# Substitutions in a nanobody against a DUF503 protein

The target was a DUF503 domain-containing protein from Bdellovibrionota.

Target sequence: MLVAVGRIVLDFYNNDNIPLKRRQLEALCEDLRRKYNVSALEVADFDDPERCVIGFSAVIPENWKTQSARSLMQKICDTIDQTAFARVTIEDCDLLSHGEA

Starting nanobody, numbered sequentially along the chain: EVQLVESGGGLVQPGGSLRLSCAASGFTFSDYFMSWVRQAPGKGLEWIGRIYTDGGTLYNPSLKSLVTISRDNSKNTLYLQMNSLRAEDTATYYCARIDEFTRKEDYWGQGTTVTVSS

Computed backbone of the complex, before any changes:
């Protein structure tokens, strides 16, 4: 099977309110899970008020083209841009094969 | 080869305004997001903002009231308008192209220096 994985970085310049950041990110991750049927969580930089890392993963049908998996990631980034008012970058992404010889 | 050349830097008095330009070549300018980033002497990089292919913008909240990013796709040129400049706005200003997939700045200009001093 194919698995899409990614690490998405958000930079929140001049933020100093970590509890508010965490609540907003929890809501955002719930929205991503609901909209795109993915696993999504804050995975790093928990105590940095100006930065977070969201990890996501999705099971991808083997009949999808690579560009379709890339398009899913761009839609996730677009959703974050519209919601978080942060600089959004993809730190790392991959499309992994599992269960092949 | 991708090239980005900033211009319009110089000495400006506090409270003044300045418009920086970035001339792009070697790629289809209208297909790429673009950004402005600055670096004050002895400081790290500070992101100013991003402009999307449709002209939409996203700004660093601390700078949003001071700056306006625009683009002219017919001239392959990115602009940064700065108003009400202060001494702390003294920096080297870079334009950068944003990779369409990673959304990271993948090519940078050499920068243009802005000095705000009386």
């Amino acid at each position: 099977m194919l698995v899409a994985v990614g690490r998405i970085v958000l930079d929140f310049y001049n933020n100093d309110n970590i509890p508010l950041k965490r609540r907003q990110l929890e809501a955002l991750c719930e929205d991503l899970r609901r909209k795109y049927n993915v696993s999504a969580l804050e995975v790093a930089d928990f105590d940095d008020p100006e930065r977070c890392v969201i990890g996501f993963s999705a099971v991808i049908p083997e009949n999808w083209k690579t560009q379709s998996a890339r398009s899913l990631m761009q839609k996730i980034c677009d959703t974050i841009d519209q919601t978080a008012f942060a600089r959004v970058t993809i730190e790392d992404c991959d499309l992994l094969s599992h269960g092949e010889a | 080869e991708v090239q980005l050349v900033e211009s319009g830097g110089g000495l400006v008095q506090p409270g003044g305004s300045l418009r920086l330009s970035c001339a792009a070549s070697g790629f289809t300018f209208s297909d790429y997001f673009m950004s402005w980033v600055r670096q004050a002497p002895g400081k790290g990089l500070e992101w100013i903002g991003r402009i999307y292919t449709d002209g939409g913008t996203l700004y660093n909240p601390s700078l949003k009231s001071l700056v306006t990013i625009s683009r002219d796709n017919s001239k392959n040129t990115l602009y940064l308008q700065m108003n009400s400049l202060r001494a702390e706005d003294t920096a080297t200003y870079y334009c950068a192209r944003i990779d369409e997939f990673t959304r990271k700045e993948d090519y940078w200009g050499q920068g243009t220096t802005v000095t705000v001093s009386s």

All structures and effects here were computed rather than measured, with each outcome drawn from a comparison of predicted interfaces.

## Mutant 1: p.Arg103Tyr

The p.Arg103Tyr mutant's predicted affinity seemed lower than that of the starting design, which remained the running best. In the binder's CDR3, Arg103 had formed salt bridges with Asp78 and Asp81 on a target helix, hydrogen-bonded to Gln74 and rested against Cys77. The mutant could not be placed reliably on the target, but losing a positive charge beside acidic residues was a plausible cost.

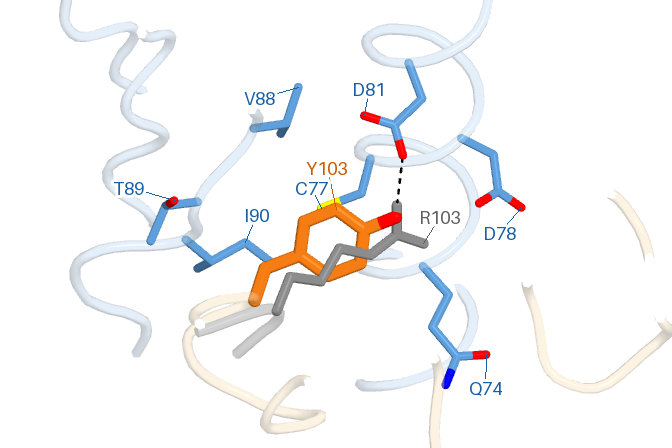
The p.Arg103Tyr substitution, with the old side chain gray, the new one orange, and target residues including Gln74, Asp78 and Asp81 blue. Here and below, any dashes link polar atoms that lie close in one sampled model; the text goes by what most predictions agree on, which may be fewer bonds.

## Mutant 2: p.Leu58Val and p.Glu100Thr

Once p.Leu58Val and p.Glu100Thr were in the sequence, predicted affinity was much higher, and this mutant became the running best. In CDR2, Leu58 had grazed target Asp81, Phe85 and Ala86, and valine still brushed Asp81 and Ala86. CDR3 position 100 stayed in slight contact with target Gln74.

Elsewhere, binder Trp47 gained packing against target Ala86, binder Phe101 met target Ile90, and binder Arg103 hydrogen-bonded to the backbone of target Gln74. Less bulk or less negative charge near the acidic helix may have improved the fit, although neither substitution was tested alone.

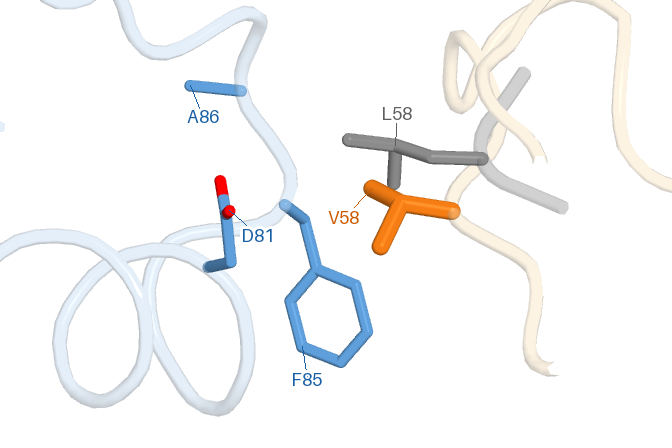
The p.Leu58Val substitution with target Asp81, Phe85 and Ala86.

## Mutant 3: p.Phe101Ser and p.Lys104Gln

With p.Phe101Ser and p.Lys104Gln in CDR3, the nanobody was predicted to bind far more loosely, and both were discarded. Phe101 had lain against target Arg70, Ile90 and Cys93, its backbone hydrogen-bonded to Gln74. Serine only skimmed Gln74 and Ile90, and binder Arg103 lost its bond to the target backbone. Gln104 retained the lysine's packing against target Thr89, so the missing ring seemed the likelier cause.

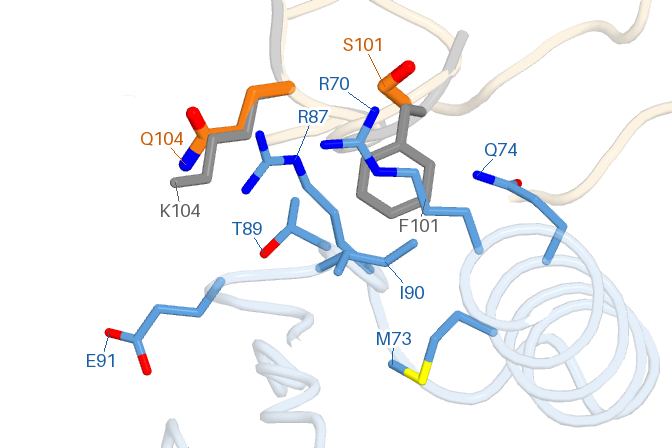
The p.Phe101Ser and p.Lys104Gln substitutions with target Arg70, Gln74, Thr89 and Ile90.

## Mutant 4: p.Thr100Asn and p.Phe101His

Compared with the running best, the mutant carrying p.Thr100Asn and p.Phe101His appeared to have lower computed affinity and was dropped. Binder Asn100 lost the threonine's light touch on target Gln74, while His101 kept only a glancing contact with target Ile90. Binder Arg103 also shifted its packing from target Cys77 to Ile90. Histidine, although aromatic, is smaller and more polar than phenylalanine and may have covered this patch poorly.

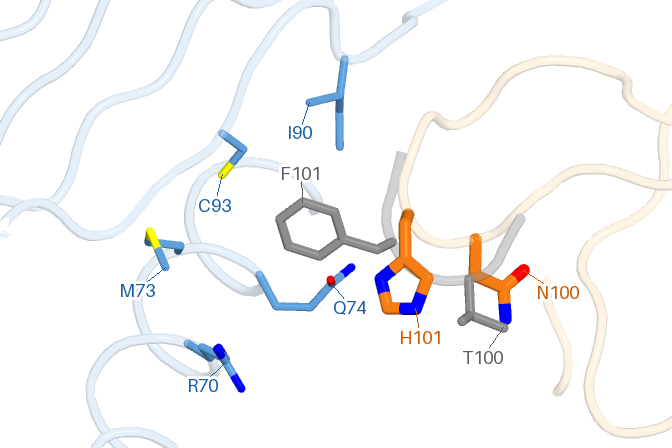
The p.Phe101His and p.Thr100Asn substitutions with target Arg70, Gln74, Ile90 and Cys93.

## Mutant 5: p.Arg103Tyr

Once p.Arg103Tyr was introduced, now alongside binder Val58 and Thr100, expected affinity was much lower, and the running best stood. Arginine had engaged the side chain and backbone of target Gln74, leaned on Cys77 and Thr89, and paired with Asp78 and Asp81. Tyrosine again yielded no dependable arrangement of the complex, consistent with a need for positive charge here.

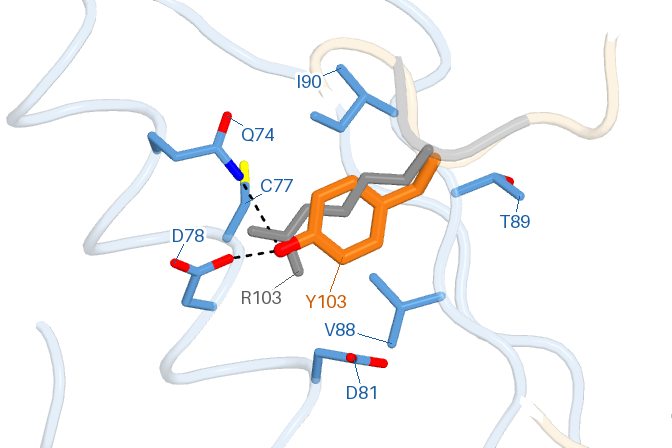
The p.Arg103Tyr substitution with target Gln74, Cys77, Asp78 and Asp81.

## Mutant 6: p.Arg50Lys, p.Tyr52Thr, p.Phe101Leu and p.Arg103Pro

Once it carried p.Arg50Lys, p.Tyr52Thr, p.Phe101Leu and p.Arg103Pro, the nanobody was predicted to bind much more loosely, so none was kept. In CDR2, Arg50 had hydrogen-bonded to the backbone of target Val88, and Tyr52 had bonded to and packed against target Asp81. These residues were replaced together with the ring and the salt-bridging arginine of CDR3, where proline could also have distorted the loop. The mutant's placement was uncertain, and no single substitution could be blamed.

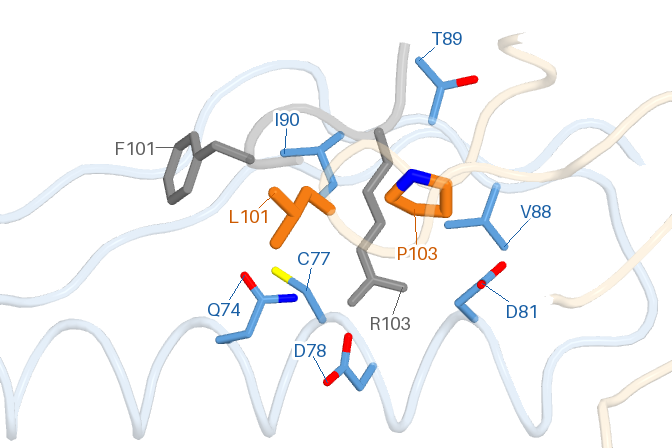
The p.Arg103Pro and p.Phe101Leu substitutions with target Gln74, Asp78, Asp81 and Ile90.

## Mutant 7: p.Phe101Ser and p.Arg103Gln

The modelled affinity of the p.Phe101Ser and p.Arg103Gln mutant seemed far below that of the running best, which stayed in place. No trustworthy binding geometry emerged. Serine lacked the ring that had met target Arg70, Ile90 and Cys93, and glutamine, though able to donate hydrogen bonds, had no charge to offer target Asp78 and Asp81. Either loss could have contributed.

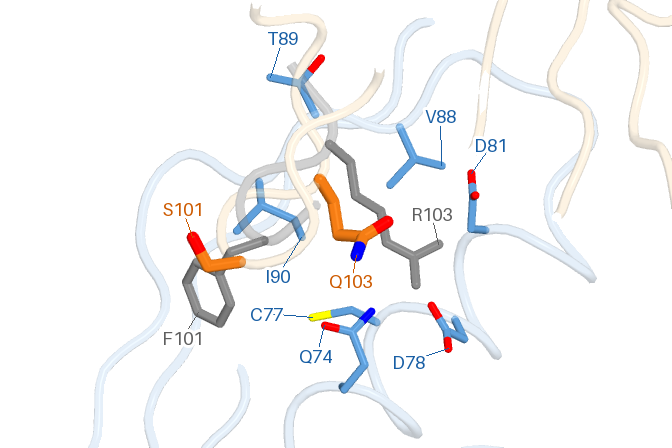
The p.Arg103Gln and p.Phe101Ser substitutions with target Gln74, Asp78, Asp81 and Ile90.

## Mutant 8: p.Tyr52Asn, p.Gly55Ser, p.Thr57Val and p.Thr100Glu

With p.Tyr52Asn, p.Gly55Ser, p.Thr57Val and p.Thr100Glu in the sequence, predicted affinity was lower, and the set was left behind. Binder Asn52 lost the tyrosine's hold on target Asp81. CDR2 positions 55 and 57 had no consistent target contact before or after, and the restored Glu100 merely brushed target Gln74, as threonine had.

Binder Arg50 no longer sat near the like-charged target Arg87, but it also lost its bond to Val88, and binder Phe101 lost its packing against target Ile90. One possible reading was that the ring at binder position 52 had helped to seat CDR2.

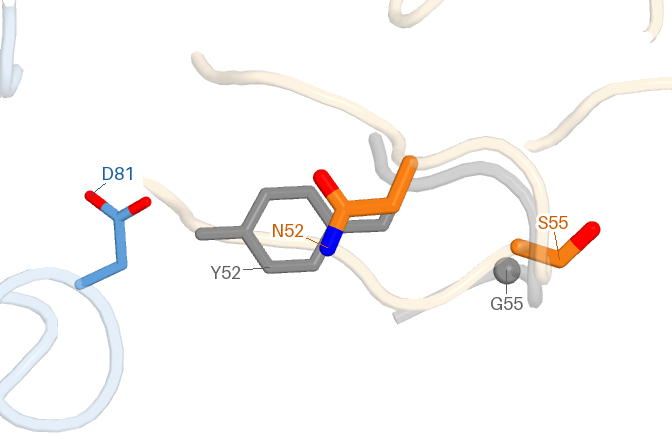
The p.Tyr52Asn and p.Gly55Ser substitutions with target Asp81.

## Mutant 9: p.Ile98Val

Once p.Ile98Val was made, the nanobody was expected to bind more tightly, and it became the running best. Neither residue at this CDR3 position made lasting contact with the target. Binder Phe101 gained packing against target Gln74, while binder Arg103 lost its bond to that residue's backbone. The contacts did not clearly explain the gain, which may have come from a small adjustment of the loop.

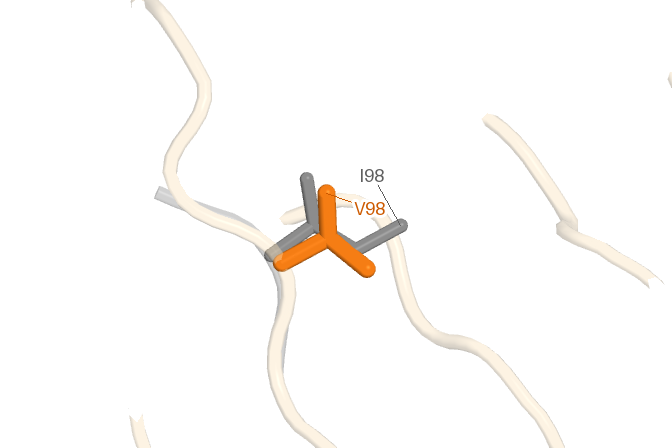
The p.Ile98Val substitution, with no target residue near enough to be drawn.

## Mutant 10: p.Phe101Lys

The p.Phe101Lys mutant's computed affinity appeared much lower than that of the running best, which was retained. Phenylalanine had packed against target Arg70, Gln74, Ile90 and Cys93, whereas lysine only grazed Ile90 and lacked the backbone hydrogen bond to Gln74. Binder Arg103 gained contact with target Ile90 but lost its bond to Gln74 and its packing against Cys77 and Thr89. In this sequence background, the ring apparently both covered the target and steadied the nearby arginine.

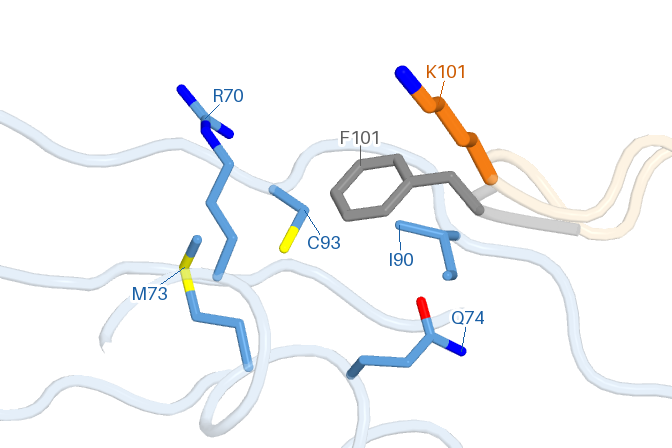
The p.Phe101Lys substitution with target Arg70, Met73, Gln74, Ile90 and Cys93.

## Mutant 11: p.Tyr52Arg, p.Val58Trp, p.Phe101Asp and p.Lys104Phe

Once p.Tyr52Arg, p.Val58Trp, p.Phe101Asp and p.Lys104Phe were present, predicted affinity fell steeply, and all were discarded. Charged side chains replaced the tyrosine bonded to target Asp81 and the phenylalanine beside target Ile90. Large rings replaced the valine near target Ala86 and the lysine against target Thr89. Lost packing or crowding could have been responsible, but the modelled complex was too uncertain to tell.

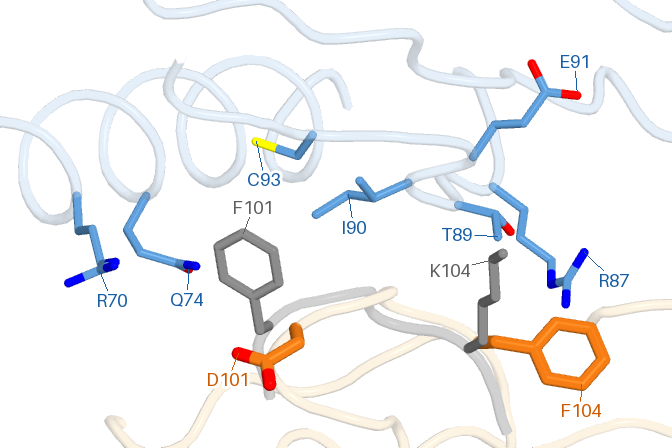
The p.Phe101Asp and p.Lys104Phe substitutions with target Arg70, Gln74, Thr89 and Ile90.

## Mutant 12: p.Gly56Asn

With p.Gly56Asn in place, the nanobody was predicted to bind about as before, and the running best did not change. Neither glycine nor asparagine at this CDR2 position engaged the target consistently, which probably explained why the added side chain mattered so little.

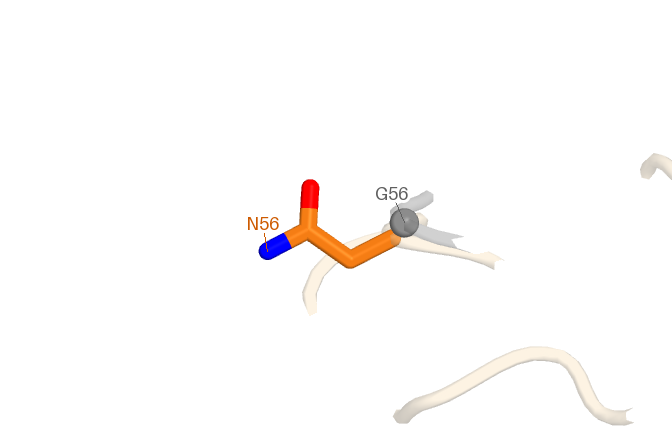
The p.Gly56Asn substitution, with no target residue near enough to be drawn.

## Mutant 13: p.Arg103Tyr

Made in the Val98 nanobody, p.Arg103Tyr seemingly left predicted affinity far below that of the running best, and arginine stayed. This time the contacts could be read: tyrosine hydrogen-bonded to target Gln74 and Asp78 and lay against Cys77, Asp81, Val88 and Ile90. Binder Arg50 gained a salt bridge to target Asp81, and binder Val58 reached target Gln82.

However, the salt bridges from binder position 103 were gone, and framework Asn60 and Ser62 lost their contacts with target Tyr13 and Asn14. Even a well-packed neutral ring appeared to be a poor replacement for the charged side chain.

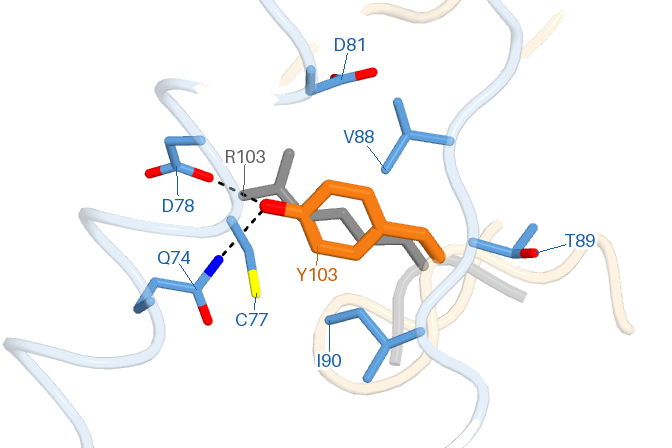
The p.Arg103Tyr substitution with target Gln74, Asp78, Asp81, Val88 and Ile90.

## Mutant 14: p.Tyr52Phe, p.Gly56Asn, p.Val58Ser and p.Phe101Lys

Once p.Tyr52Phe, p.Gly56Asn, p.Val58Ser and p.Phe101Lys were in the sequence, expected affinity was much higher, and all were carried into the new running best. Binder Phe52 exchanged the tyrosine's hydrogen bond to target Asp81 for packing against Asp81 and Gln82. Nearby in CDR2, Asn56 brushed target Gln82, and Ser58 lightly touched target Asp81, Phe85 and Ala86. Binder Arg50 gained a salt bridge to target Asp81, and binder Arg103 added packing against target Asp78 and Ile90. Framework Asn60 and Ser62 released target Tyr13 and Asn14.

Binder Lys101 again only skimmed target Ile90. Alone, it had been very unfavorable, and p.Gly56Asn had been neutral. The gain therefore probably involved binder position 52, position 58 or the combination, perhaps through a closer fit to the helix that reduced reliance on Phe101.

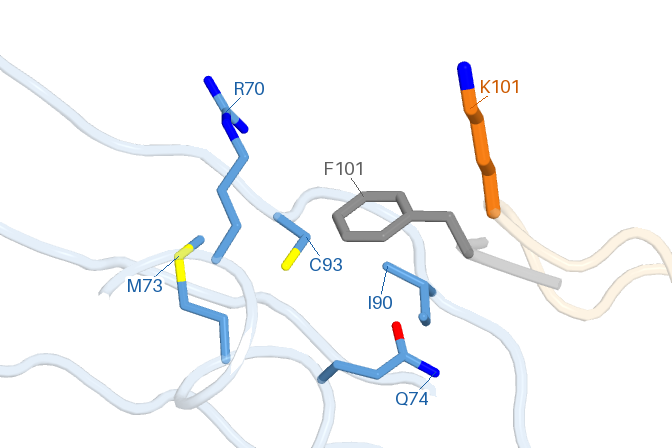
The p.Phe101Lys substitution with target Arg70, Met73, Gln74, Ile90 and Cys93.

## Mutant 15: p.Phe33Tyr, p.Phe52Thr, p.Thr102Tyr and p.Arg103Tyr

Once it carried p.Phe33Tyr, p.Phe52Thr, p.Thr102Tyr and p.Arg103Tyr, the nanobody was modelled as binding far more loosely, and none was retained. In CDR1, Tyr33 turned a marginal contact with target Asp78 into a hydrogen bond, while binder Tyr102 preserved the main-chain bond to target Ile90. However, binder Thr52 lost the packing against target Asp81 and Gln82, and binder Tyr103 again offered hydrogen bonds and packing in place of salt bridges. Those losses plausibly outweighed the new bonds.

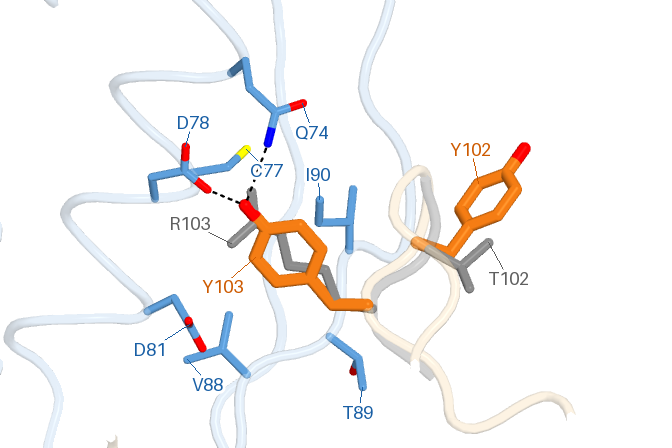
The p.Arg103Tyr and p.Thr102Tyr substitutions with target Gln74, Asp78, Asp81 and Ile90.

## Mutant 16: p.Phe52Ala and p.Lys104Thr

Beside the running best, the p.Phe52Ala and p.Lys104Thr mutant seemed to have much lower predicted affinity, and it was set aside. Alanine made no stable contact where the ring had met target Asp81 and Gln82, whereas threonine still rested against target Thr89. This pointed to the lost ring, though removing the lysine's charge may also have mattered.

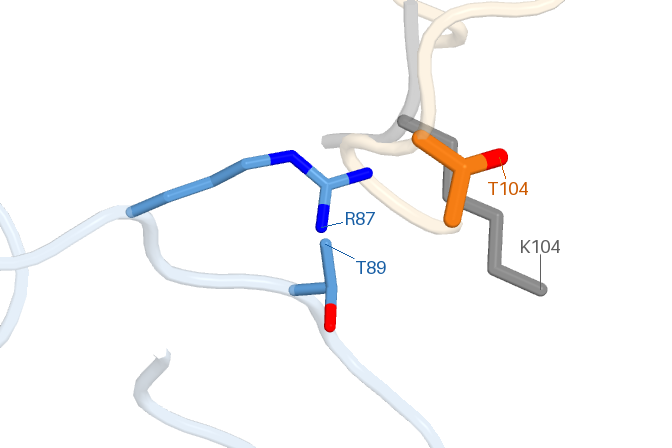
The p.Lys104Thr substitution with target Arg87 and Thr89.

## The final design

Mutant 14 was the overall best, with a confidently modelled interface and much higher predicted affinity than the start. Relative to the starting nanobody, it carried p.Tyr52Phe, p.Gly56Asn, p.Leu58Ser, p.Ile98Val, p.Glu100Thr and p.Phe101Lys.

Final sequence: EVQLVESGGGLVQPGGSLRLSCAASGFTFSDYFMSWVRQAPGKGLEWIGRIFTDGNTSYNPSLKSLVTISRDNSKNTLYLQMNSLRAEDTATYYCARVDTKTRKEDYWGQGTTVTVSS

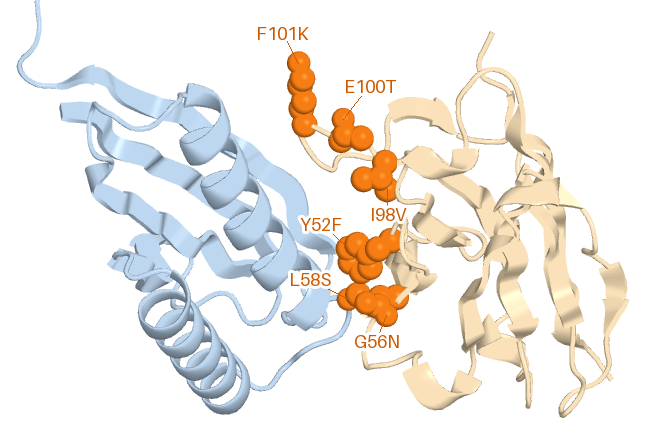
The whole final complex, with the target pale blue, the binder pale orange and side chains that differ from the start as orange spheres.

## What the predictions favored

At the target's acidic helix, the predictions favored positive charge, with binder Arg103 pairing with target Asp78 and Asp81, and binder Arg50 also reaching Asp81. They appeared to favor an aromatic ring at binder position 52, where phenylalanine lay against target Asp81 and Gln82, although that position was never changed alone. Away from the contacts, valine was preferred to isoleucine at binder position 98.

Along the target strand, binder Arg50 bonded to the backbone of Val88, binder Thr102 paired its backbone with that of Ile90, binder Lys104 rested on Thr89, and binder Glu105 formed a salt bridge with Arg87. In the framework, Trp47 covered target Tyr13, Ala86 and Arg87, Pro61 met target Phe85, and Glu46 hydrogen-bonded to target Asn14. No mutant isolated the value of these contacts.

The predictions argued most clearly against a neutral residue at binder position 103, and every mutant lacking a ring at position 52 also fared worse. Replacing binder Phe101 was disfavored except when lysine arrived together with Phe52, Asn56 and Ser58, so the need for that ring seemed to depend on CDR2.